Scientist: The target is a putative tail fiber protein from an unclassified Caudoviricetes phage, possibly just one domain of it. The site is a patch of strands and neighbouring loops, and the binder is an antibody Fv.

Target: MSVLLKNNARTTLATAISSVDTLIRVRVGHGDMFPTPTKPEEWFPVTIEDESGNIEVCRASLRNGDAISVQRGAEGSQARAFIAGAAVELRLTAGALADLKGMGGAGKLLLNITDAKLEGQ

Starting design: VH: EVQLQQSGPELVKPGASVKISCKASGYTGTYNVINWVKQSHGKNLEWIGLINLNDGSTRYNQKFKGKATLTVDKSSRTAYMELLSLTSEDSAVYYCARIGEFGPSFHVWGAGTTVTVSS VL: DIQMTQTTSSLSASLGDRVTISCRASQDIIFLLHWYQQKPDGTVNLLIFYISRLHSGVPSRFSGSGSGTDYSLTISNLEQEDIATYFCQQTLDYPYTFGGGTKLEIK

A model of the two together, with the target as the first chain:
């Protein structure tokens, strides 16, 4: 697995979801705030939180525009219903850190960052 | 290993109902959604609906509302589908399938349950 | 409802052939297109999800491609075990829908 991260990915649900829906639609034009997985091993965390503080962690495997396909109820959270307007954010989760730390038995860390950080550190 | 064990074949009379089962075993994941699919005459696949085995939430193909009812026994992790007011058009193989970890594709399929409606 | 069409219902080929099976959606389904294999005994297996991603354990001779409304499954170097019926499926909107299937036979 290879987790993708992106700064300041935050928006809201454009449409309500039930506990069985695996397609999340965010506000028009806001999908570009989130990563675009292009390889089978790539994913990013998505957290959904409503005004009552109910939280679900999801794992996104694919995004096209404002449509994000996710695994629901990830990392010990429970899939549940959320109304339109619920917060949708990429948060650095325990699962994302575990993916970076362990690198699976591969023994190599993969980072998706711009080349502007090359060397010099 | 994840498996879906479906109940055996059913021979039923028109007008009756039948309830078939799909038991999930070996599954350790965090979400467990079972889809039901009808296959008529070994050809056409039609999606009937789905059920979340954790909370019993459902979605139905509008075509099957009034025909099919999806339920769950959470303690045994068993999904059920009841078909009502059977006609010869309901004769088919019925599959259950579990969605995958990375999206809505049907990763694991049961072996199917044959329902035969005959007078 | 989104209609999925596989215009070829039956296809004959020889061992070692390259075979392409087509699938057309009635609207753009973005990336939510999957392929299943149904063996003659009724066993159904996922082959490919999200257009081109191979499911675990699927041989690399299977590949998927397409975009918008037009999709295809390709089997290179056809083997005896590939005798089956192949279905495409969309999961963009409810109800989820399948193509009519393409039955692959060996000459």
């Amino acid at each position: 697995m290879s987790v993708l991260l992106k700064n300041n990915a935050r928006t809201t649900l454009a449409t309500a979801i039930s506990s069985v829906d695996t397609l999340i639609r965010v506000r028009v034009g806001h999908g570009d705030m989130f990563p675009t997985p292009t390889k089978p091993e790539e994913w990013f965390p998505v957290t959904i939180e409503d005004e009552s503080g109910n939280i679900e962690v999801c794992r996104a495997s694919l995004r096209n525009g404002d449509a994000i396909s996710v695994q629901r109820g990830a990392e010990g959270s429970q899939a549940r219903a959320f109304i339109a307007g619920a917060a949708v954010e990429l948060r650095l989760t325990a699962g994302a850190l575990a993916d970076l730390k362990g690198m699976g038995g591969a023994g190599k860390l993969l980072l998706n960052i711009t080349d502007a950080k090359l060397e010099g550190q | 290993e994840v498996q879906l064990q479906q109940s055996g074949p059913e021979l039923v009379k028109p007008g009756a109902s039948v309830k078939i089962s799909c038991k999930a075993s070996g599954y350790t994941g965090t979400y467990n959604v079972i889809n039901w699919v009808k296959q008529s005459h070994g050809k056409n696949l039609e999606w009937i609906g789905l059920i979340n085995l954790n909370d019993g939430s459902t979605r139905y193909n509008q075509k099957f509302k009034g025909k099919a009812t999806l339920t769950v026994d959470k303690s045994s992790r068993t999904a059920y589908m009841e078909l009502l007011s059977l006609t010869s058009e309901d004769s088919a193989v019925y599959y259950c399938a579990r969605i995958g970890e990375f999206g809505p594709s049907f990763h694991v399929w049961g072996a199917g349950t044959t329902v035969t409606v005959s007078s | 409802d989104i209609q999925m069409t596989q215009t070829t219902s039956s296809l004959s080929a020889s061992l070692g052939d390259r075979v392409t099976i087509s699938c057309r959606a009635s609207q753009d389904i973005i990336f939510l297109l999957h392929w299943y294999q149904q063996k003659p005994d009724g066993t159904v297996n996922l082959l490919i999800f999200y257009i081109s991603r191979l499911h675990s354990g699927v041989p690399s001779r299977f590949s998927g491609s397409g975009s918008g409304t037009d999709y295809s499954l390709t089997i290179s170097n056809l083997e005896q075990e590939d005798i089956a019926t192949y279905f495409c499926q969309q999961t963009l909107d409810y109800p989820y829908t399948f193509g009519g299937g393409t039955k692959l036979e060996i000459k």

What holds them together?

Colleague: Numbering sequentially along each chain, heavy-chain CDR-H2 meets target Ser19, Val20 and Asp21, while CDR-H3 and the light chain cover the strand around target Ser61. Every structure and outcome here is a prediction, with no measurement behind it.

Scientist: How does a variant with heavy-chain leucine in place of Asn32, valine in place of Glu101 and glycine in place of Pro104 fare?

Colleague: About equally, by prediction, so the start remains our template. The replaced residues touch the target lightly at most. Heavy-chain Phe102 loses its contacts with target Met1 and Ser61, at no apparent cost.

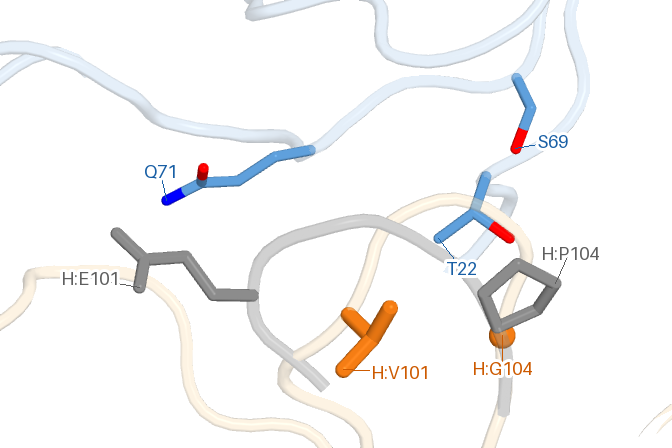
Heavy-chain glycine in place of Pro104 and valine in place of Glu101, near target Thr22, Ser69 and Gln71, with old side chains gray, new ones orange and target residues blue. Throughout, dashed lines are the polar contacts of just the one model drawn; the text follows the consensus of the predictions, so the two can differ.

Scientist: Would tyrosine in place of heavy-chain Arg59, with serine in place of light-chain Tyr94, make a stronger or weaker candidate?

Colleague: Far weaker, the prediction suggests, with no reliable placement on the target. The original residues both hold target Asp21, by a salt bridge and a hydrogen bond. That carboxylate probably needs its partners.

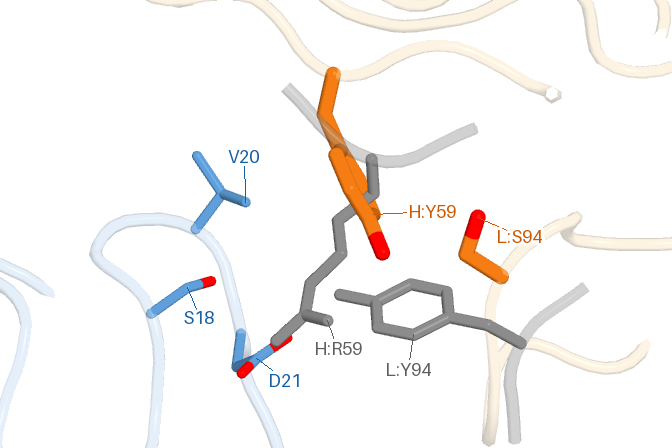
Tyrosine in place of heavy-chain Arg59 and serine in place of light-chain Tyr94, near target Ser18, Val20 and Asp21.

Scientist: Is tyrosine in place of heavy-chain Gly103, with leucine in place of light-chain Tyr94, favourable?

Colleague: It is predicted to be highly unfavourable, and the binding arrangement is uncertain. Leucine cannot hydrogen-bond to target Asp21, and a ring may not fit where glycine grazes target Ser69. Either could be responsible.

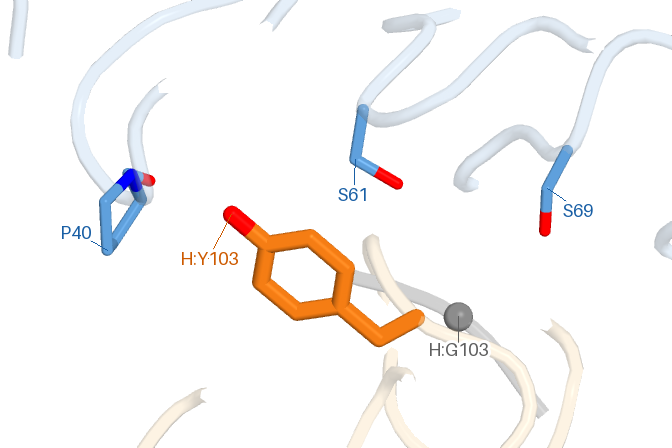
Tyrosine in place of heavy-chain Gly103, overlaid on the template's pose, near target Pro40, Ser61 and Ser69.

Scientist: Good or bad for binding: heavy-chain histidine in place of Arg59 and serine in place of Pro104?

Colleague: Bad, as modelled. Histidine, shorter and mostly uncharged, loses the salt bridge to target Asp21, while serine still brushes target Thr22. Hydrogen bonds from heavy-chain Asp55 to target Ser19 and heavy-chain Phe102 to target Ser61 also disappear.

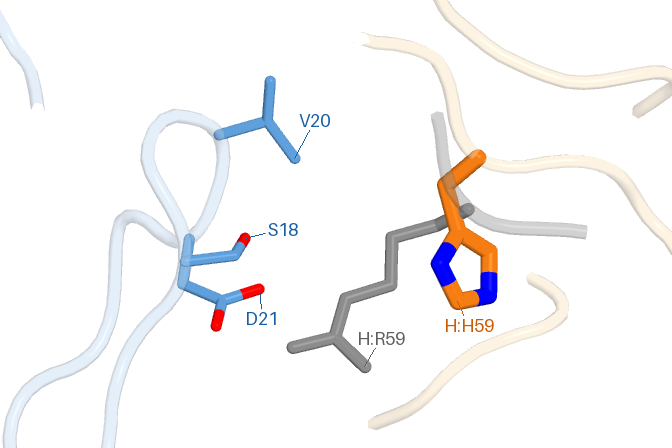
Histidine in place of heavy-chain Arg59, near target Ser18, Val20 and Asp21.

Scientist: Are heavy-chain valine in place of Ser57 and lysine in place of Glu101 an upgrade?

Colleague: Yes, a predicted upgrade, and this becomes the template. Valine trades a hydrogen bond to target Ser19 for hydrophobic contact with target Val20. That plausibly helps, since the lysine sits near target Arg59, a like charge, but neither mutation is tested alone.

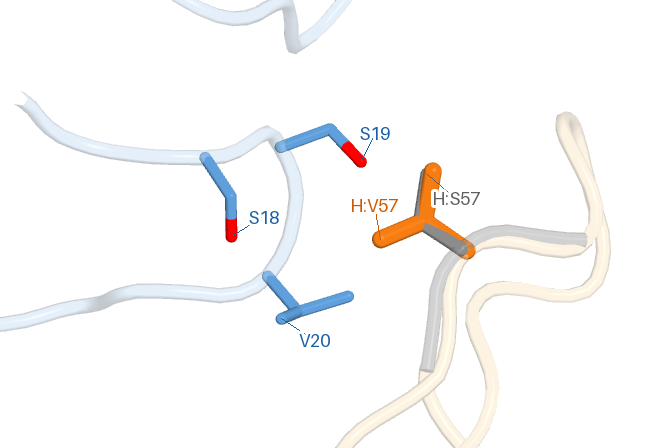
Valine in place of heavy-chain Ser57, near target Ser18, Ser19 and Val20.

Scientist: How does serine in place of heavy-chain Arg59, with proline in place of light-chain Arg53, compare?

Colleague: It fares worse in the prediction. Serine gives up the contact with target Val20 and the salt bridge to target Asp21. Proline still rests against target Pro40 but cannot donate arginine's hydrogen bond to the backbone of target Ser61.

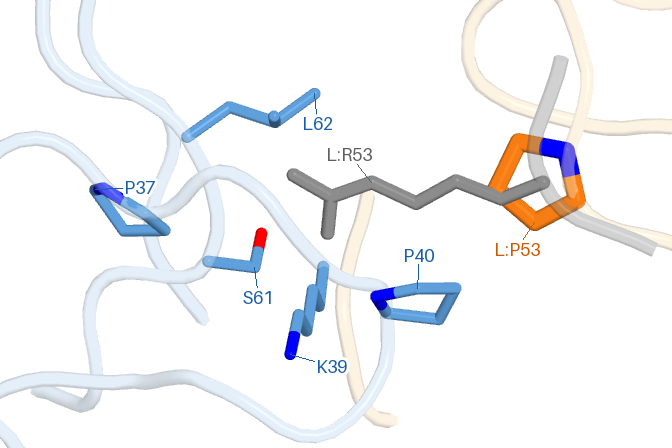
Proline in place of light-chain Arg53, near target Pro40, Ser61 and Leu62.

Scientist: Stronger or weaker with tryptophan in place of heavy-chain Phe102 and leucine in place of light-chain Ile30?

Colleague: Stronger, by prediction, and both enter the template. Tryptophan keeps the contact with target Met1 and the backbone hydrogen bond to target Ser61, while leucine meets target Asn64 as isoleucine does. Heavy-chain Thr30 and Arg59 gain hydrogen bonds to target Ser77 and Ser18, respectively. The mutated residues' own contacts don't explain the gain.

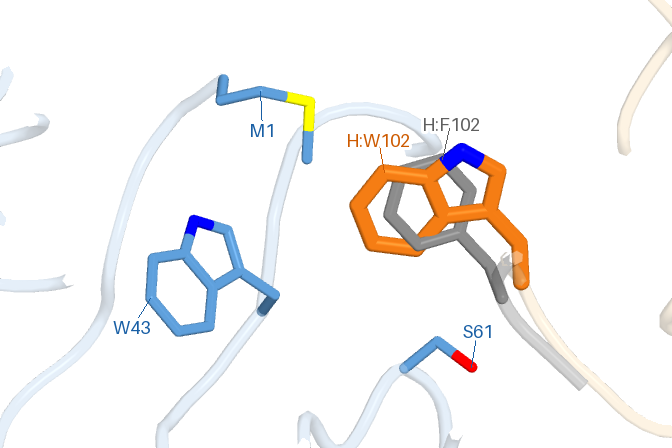
Tryptophan in place of heavy-chain Phe102, near target Met1, Trp43 and Ser61.

Scientist: Is serine in place of heavy-chain Gly103, with asparagine in place of light-chain Asp93, favourable or unfavourable?

Colleague: Neither; it looks neutral in the model, and the template stays. Serine grazes target Ser61 just as glycine does, and asparagine loses only a faint contact with target Arg25. A small side chain seems tolerable at heavy-chain position 103.

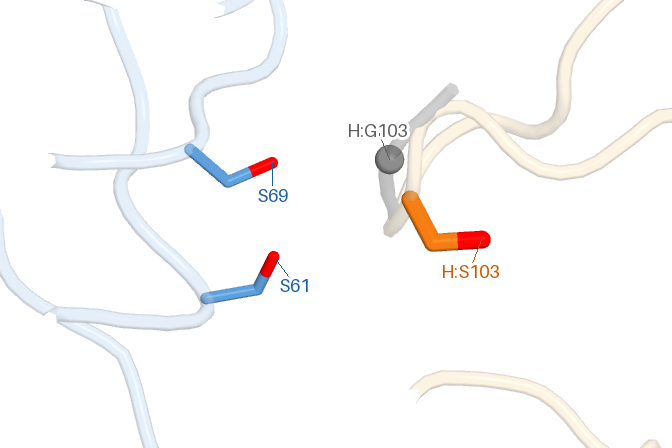
Serine in place of heavy-chain Gly103, near target Ser61 and Ser69.

Scientist: Good or bad: heavy-chain leucine in place of Asn32 and arginine in place of Ile99, plus glycine in place of light-chain Leu32?

Colleague: Good for predicted binding, so all three join the template. Isoleucine only brushes target Thr22, whereas the longer arginine hydrogen-bonds to the backbone of target Val20. Glycine gives up target Leu23 and Leu62, but neighbouring light-chain Phe31 gains target Leu23 and Arg63, perhaps using the freed space. Heavy-chain Lys101 settles against target Gln71, though heavy-chain Thr30 loses its hydrogen bonds. The new leucine makes no lasting contact, and the credit can't be divided.

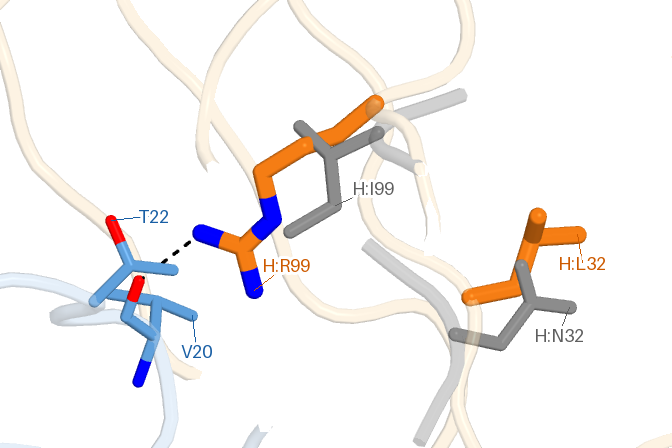
Heavy-chain arginine in place of Ile99 and leucine in place of Asn32, near target Val20 and Thr22.

Scientist: Are heavy-chain alanine in place of Val57 and phenylalanine in place of Gly103 an upgrade?

Colleague: No, a large predicted downgrade. Alanine still touches target Val20. Phenylalanine finds no stable contact, and adjacent heavy-chain Trp102 loses its backbone hydrogen bond to target Ser61, so I suspect the bulk displaces the loop.

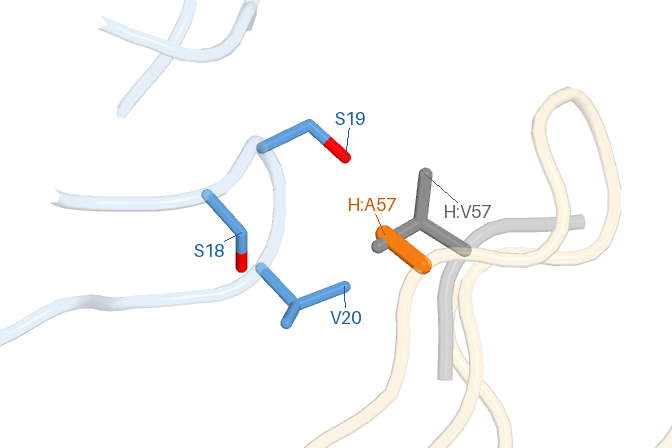
Alanine in place of heavy-chain Val57, near target Ser18, Ser19 and Val20.

Scientist: How do heavy-chain tryptophan in place of Val33, histidine in place of Asn54 and tyrosine in place of Lys101 fare?

Colleague: Far worse, as computed, with no dependable pose. The original residues lie by target Val20, Gln78 and Gln71, respectively. Three rings may crowd the interface, but the contacts can't identify a cause.

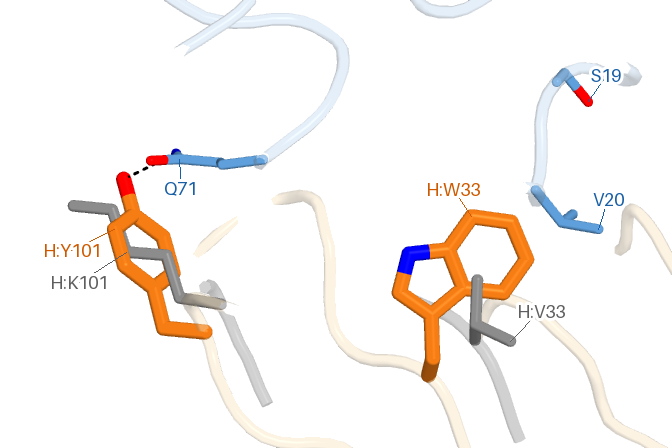
Heavy-chain tyrosine in place of Lys101 and tryptophan in place of Val33, near target Ser19, Val20 and Gln71.

Scientist: Stronger or weaker with heavy-chain valine in place of Arg99, phenylalanine in place of Trp102 and tyrosine in place of Gly103?

Colleague: Much weaker, the model suggests. Valine cannot make arginine's hydrogen bond to target Val20. In this template tryptophan spans target Met1, Trp43, Arg59 and Ser61, while phenylalanine meets only target Arg59 and Gln71. Tyrosine adds bulk without any steady contact. All three could contribute.

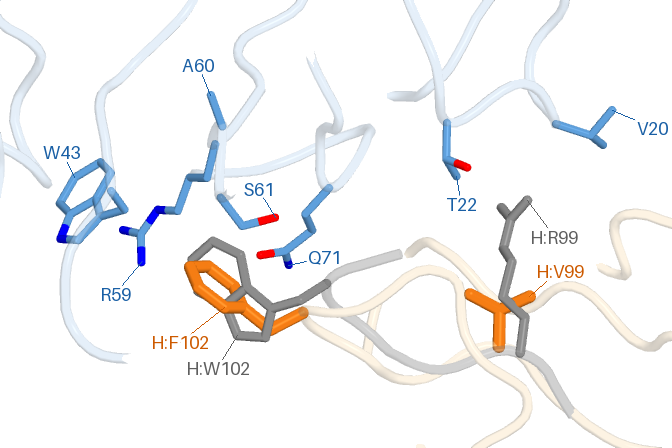
Heavy-chain phenylalanine in place of Trp102 and valine in place of Arg99, near target Val20, Trp43, Arg59, Ser61 and Gln71.

Scientist: Are heavy-chain asparagine in place of Tyr31 and serine in place of Gly103 favourable?

Colleague: Unfavourable, by prediction. Tyrosine lies against target Arg72 and Ala79 and hydrogen-bonds to the backbone of target Ser19. Asparagine offers only a bond to the backbone of target Arg72, and heavy-chain Asn52 also lets go of target Ser19. Since the serine is tolerated in an earlier variant, the missing ring is the likelier cause.

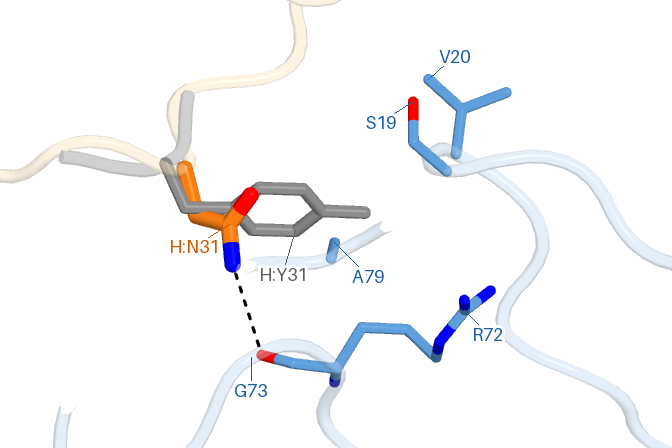
Asparagine in place of heavy-chain Tyr31, near target Ser19, Arg72 and Ala79.

Scientist: Good or bad: light-chain leucine in place of Gly32 and tyrosine in place of Leu92?

Colleague: Bad, as predicted binding goes. Leucine regains target Leu23, and tyrosine turns a faint contact with target Arg25 into a hydrogen bond. However, light-chain Phe31 loses target Leu23 and light-chain Leu30 loses target Asn64. The larger side chains may dislodge better-placed neighbours.

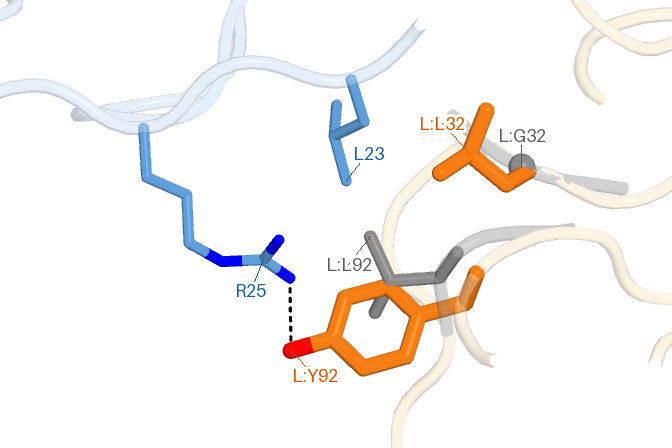
Light-chain tyrosine in place of Leu92 and leucine in place of Gly32, near target Leu23 and Arg25.

Scientist: Is isoleucine in place of heavy-chain Gly103, with light-chain threonine in place of both Phe31 and Leu92, an upgrade?

Colleague: No, a steep predicted downgrade. The phenylalanine covers target Leu23, Leu62, Arg63, Asn64, Ala67 and Ser69, whereas its small replacement reaches only target Leu62. The other threonine just grazes target Leu23, and isoleucine makes no lasting contact. Lost aromatic packing and a crowded CDR-H3 could both matter.

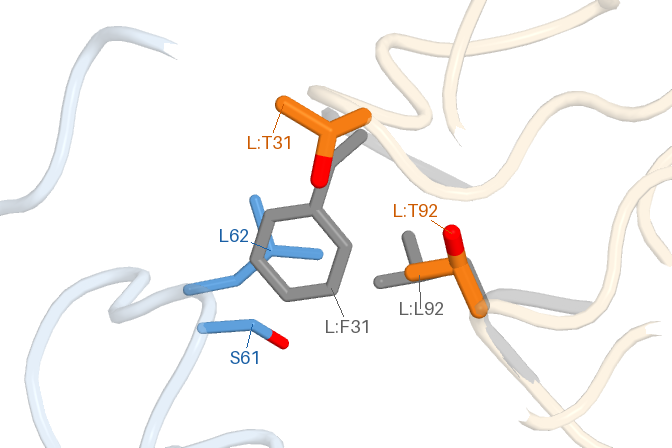
Light-chain threonine in place of Phe31 and Leu92, with the old binder overlaid on the new pose, near target Ser61 and Leu62.

Scientist: Which design is best overall?

Colleague: The template carrying heavy-chain Leu32, Val57, Arg99, Lys101 and Trp102 with light-chain Leu30 and Gly32. It is predicted to bind far better than the start, with a confidently modelled interface.

Final design: VH: EVQLQQSGPELVKPGASVKISCKASGYTGTYLVINWVKQSHGKNLEWIGLINLNDGVTRYNQKFKGKATLTVDKSSRTAYMELLSLTSEDSAVYYCARRGKWGPSFHVWGAGTTVTVSS VL: DIQMTQTTSSLSASLGDRVTISCRASQDILFGLHWYQQKPDGTVNLLIFYISRLHSGVPSRFSGSGSGTDYSLTISNLEQEDIATYFCQQTLDYPYTFGGGTKLEIK

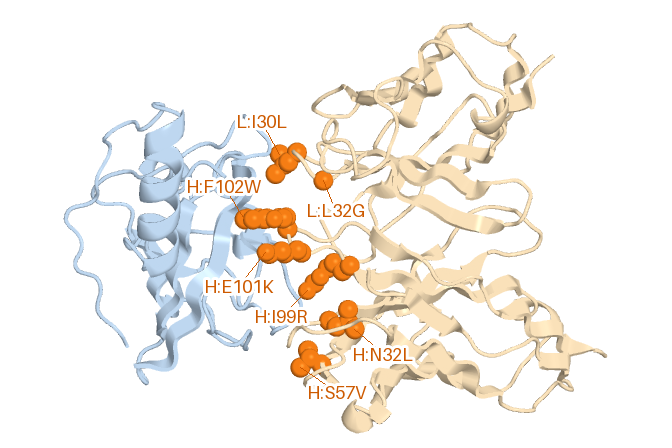
The final complex, with the target pale blue, the binder pale orange and side chains that differ from the start as orange spheres.

Scientist: So what does this target want?

Colleague: The predictions favour hydrogen-bond donors for target Asp21, namely heavy-chain Arg59 and light-chain Tyr94. Around target Val20, they favour hydrophobic heavy-chain Leu50 and Val57, with heavy-chain Arg99 reaching its backbone and heavy-chain Asn52 and Asp55 bonding to target Ser19. Aromatic rings supply broad packing at heavy-chain Tyr31 and Trp102 and light-chain Phe31, while light-chain Arg53 holds the backbone of target Ser61.

Because the mutations come in groups, each preference is an inference. The predictions argue against removing the partners of target Asp21, shrinking those rings, enlarging light-chain positions 32 and 92 together, or putting anything bulky at heavy-chain position 103.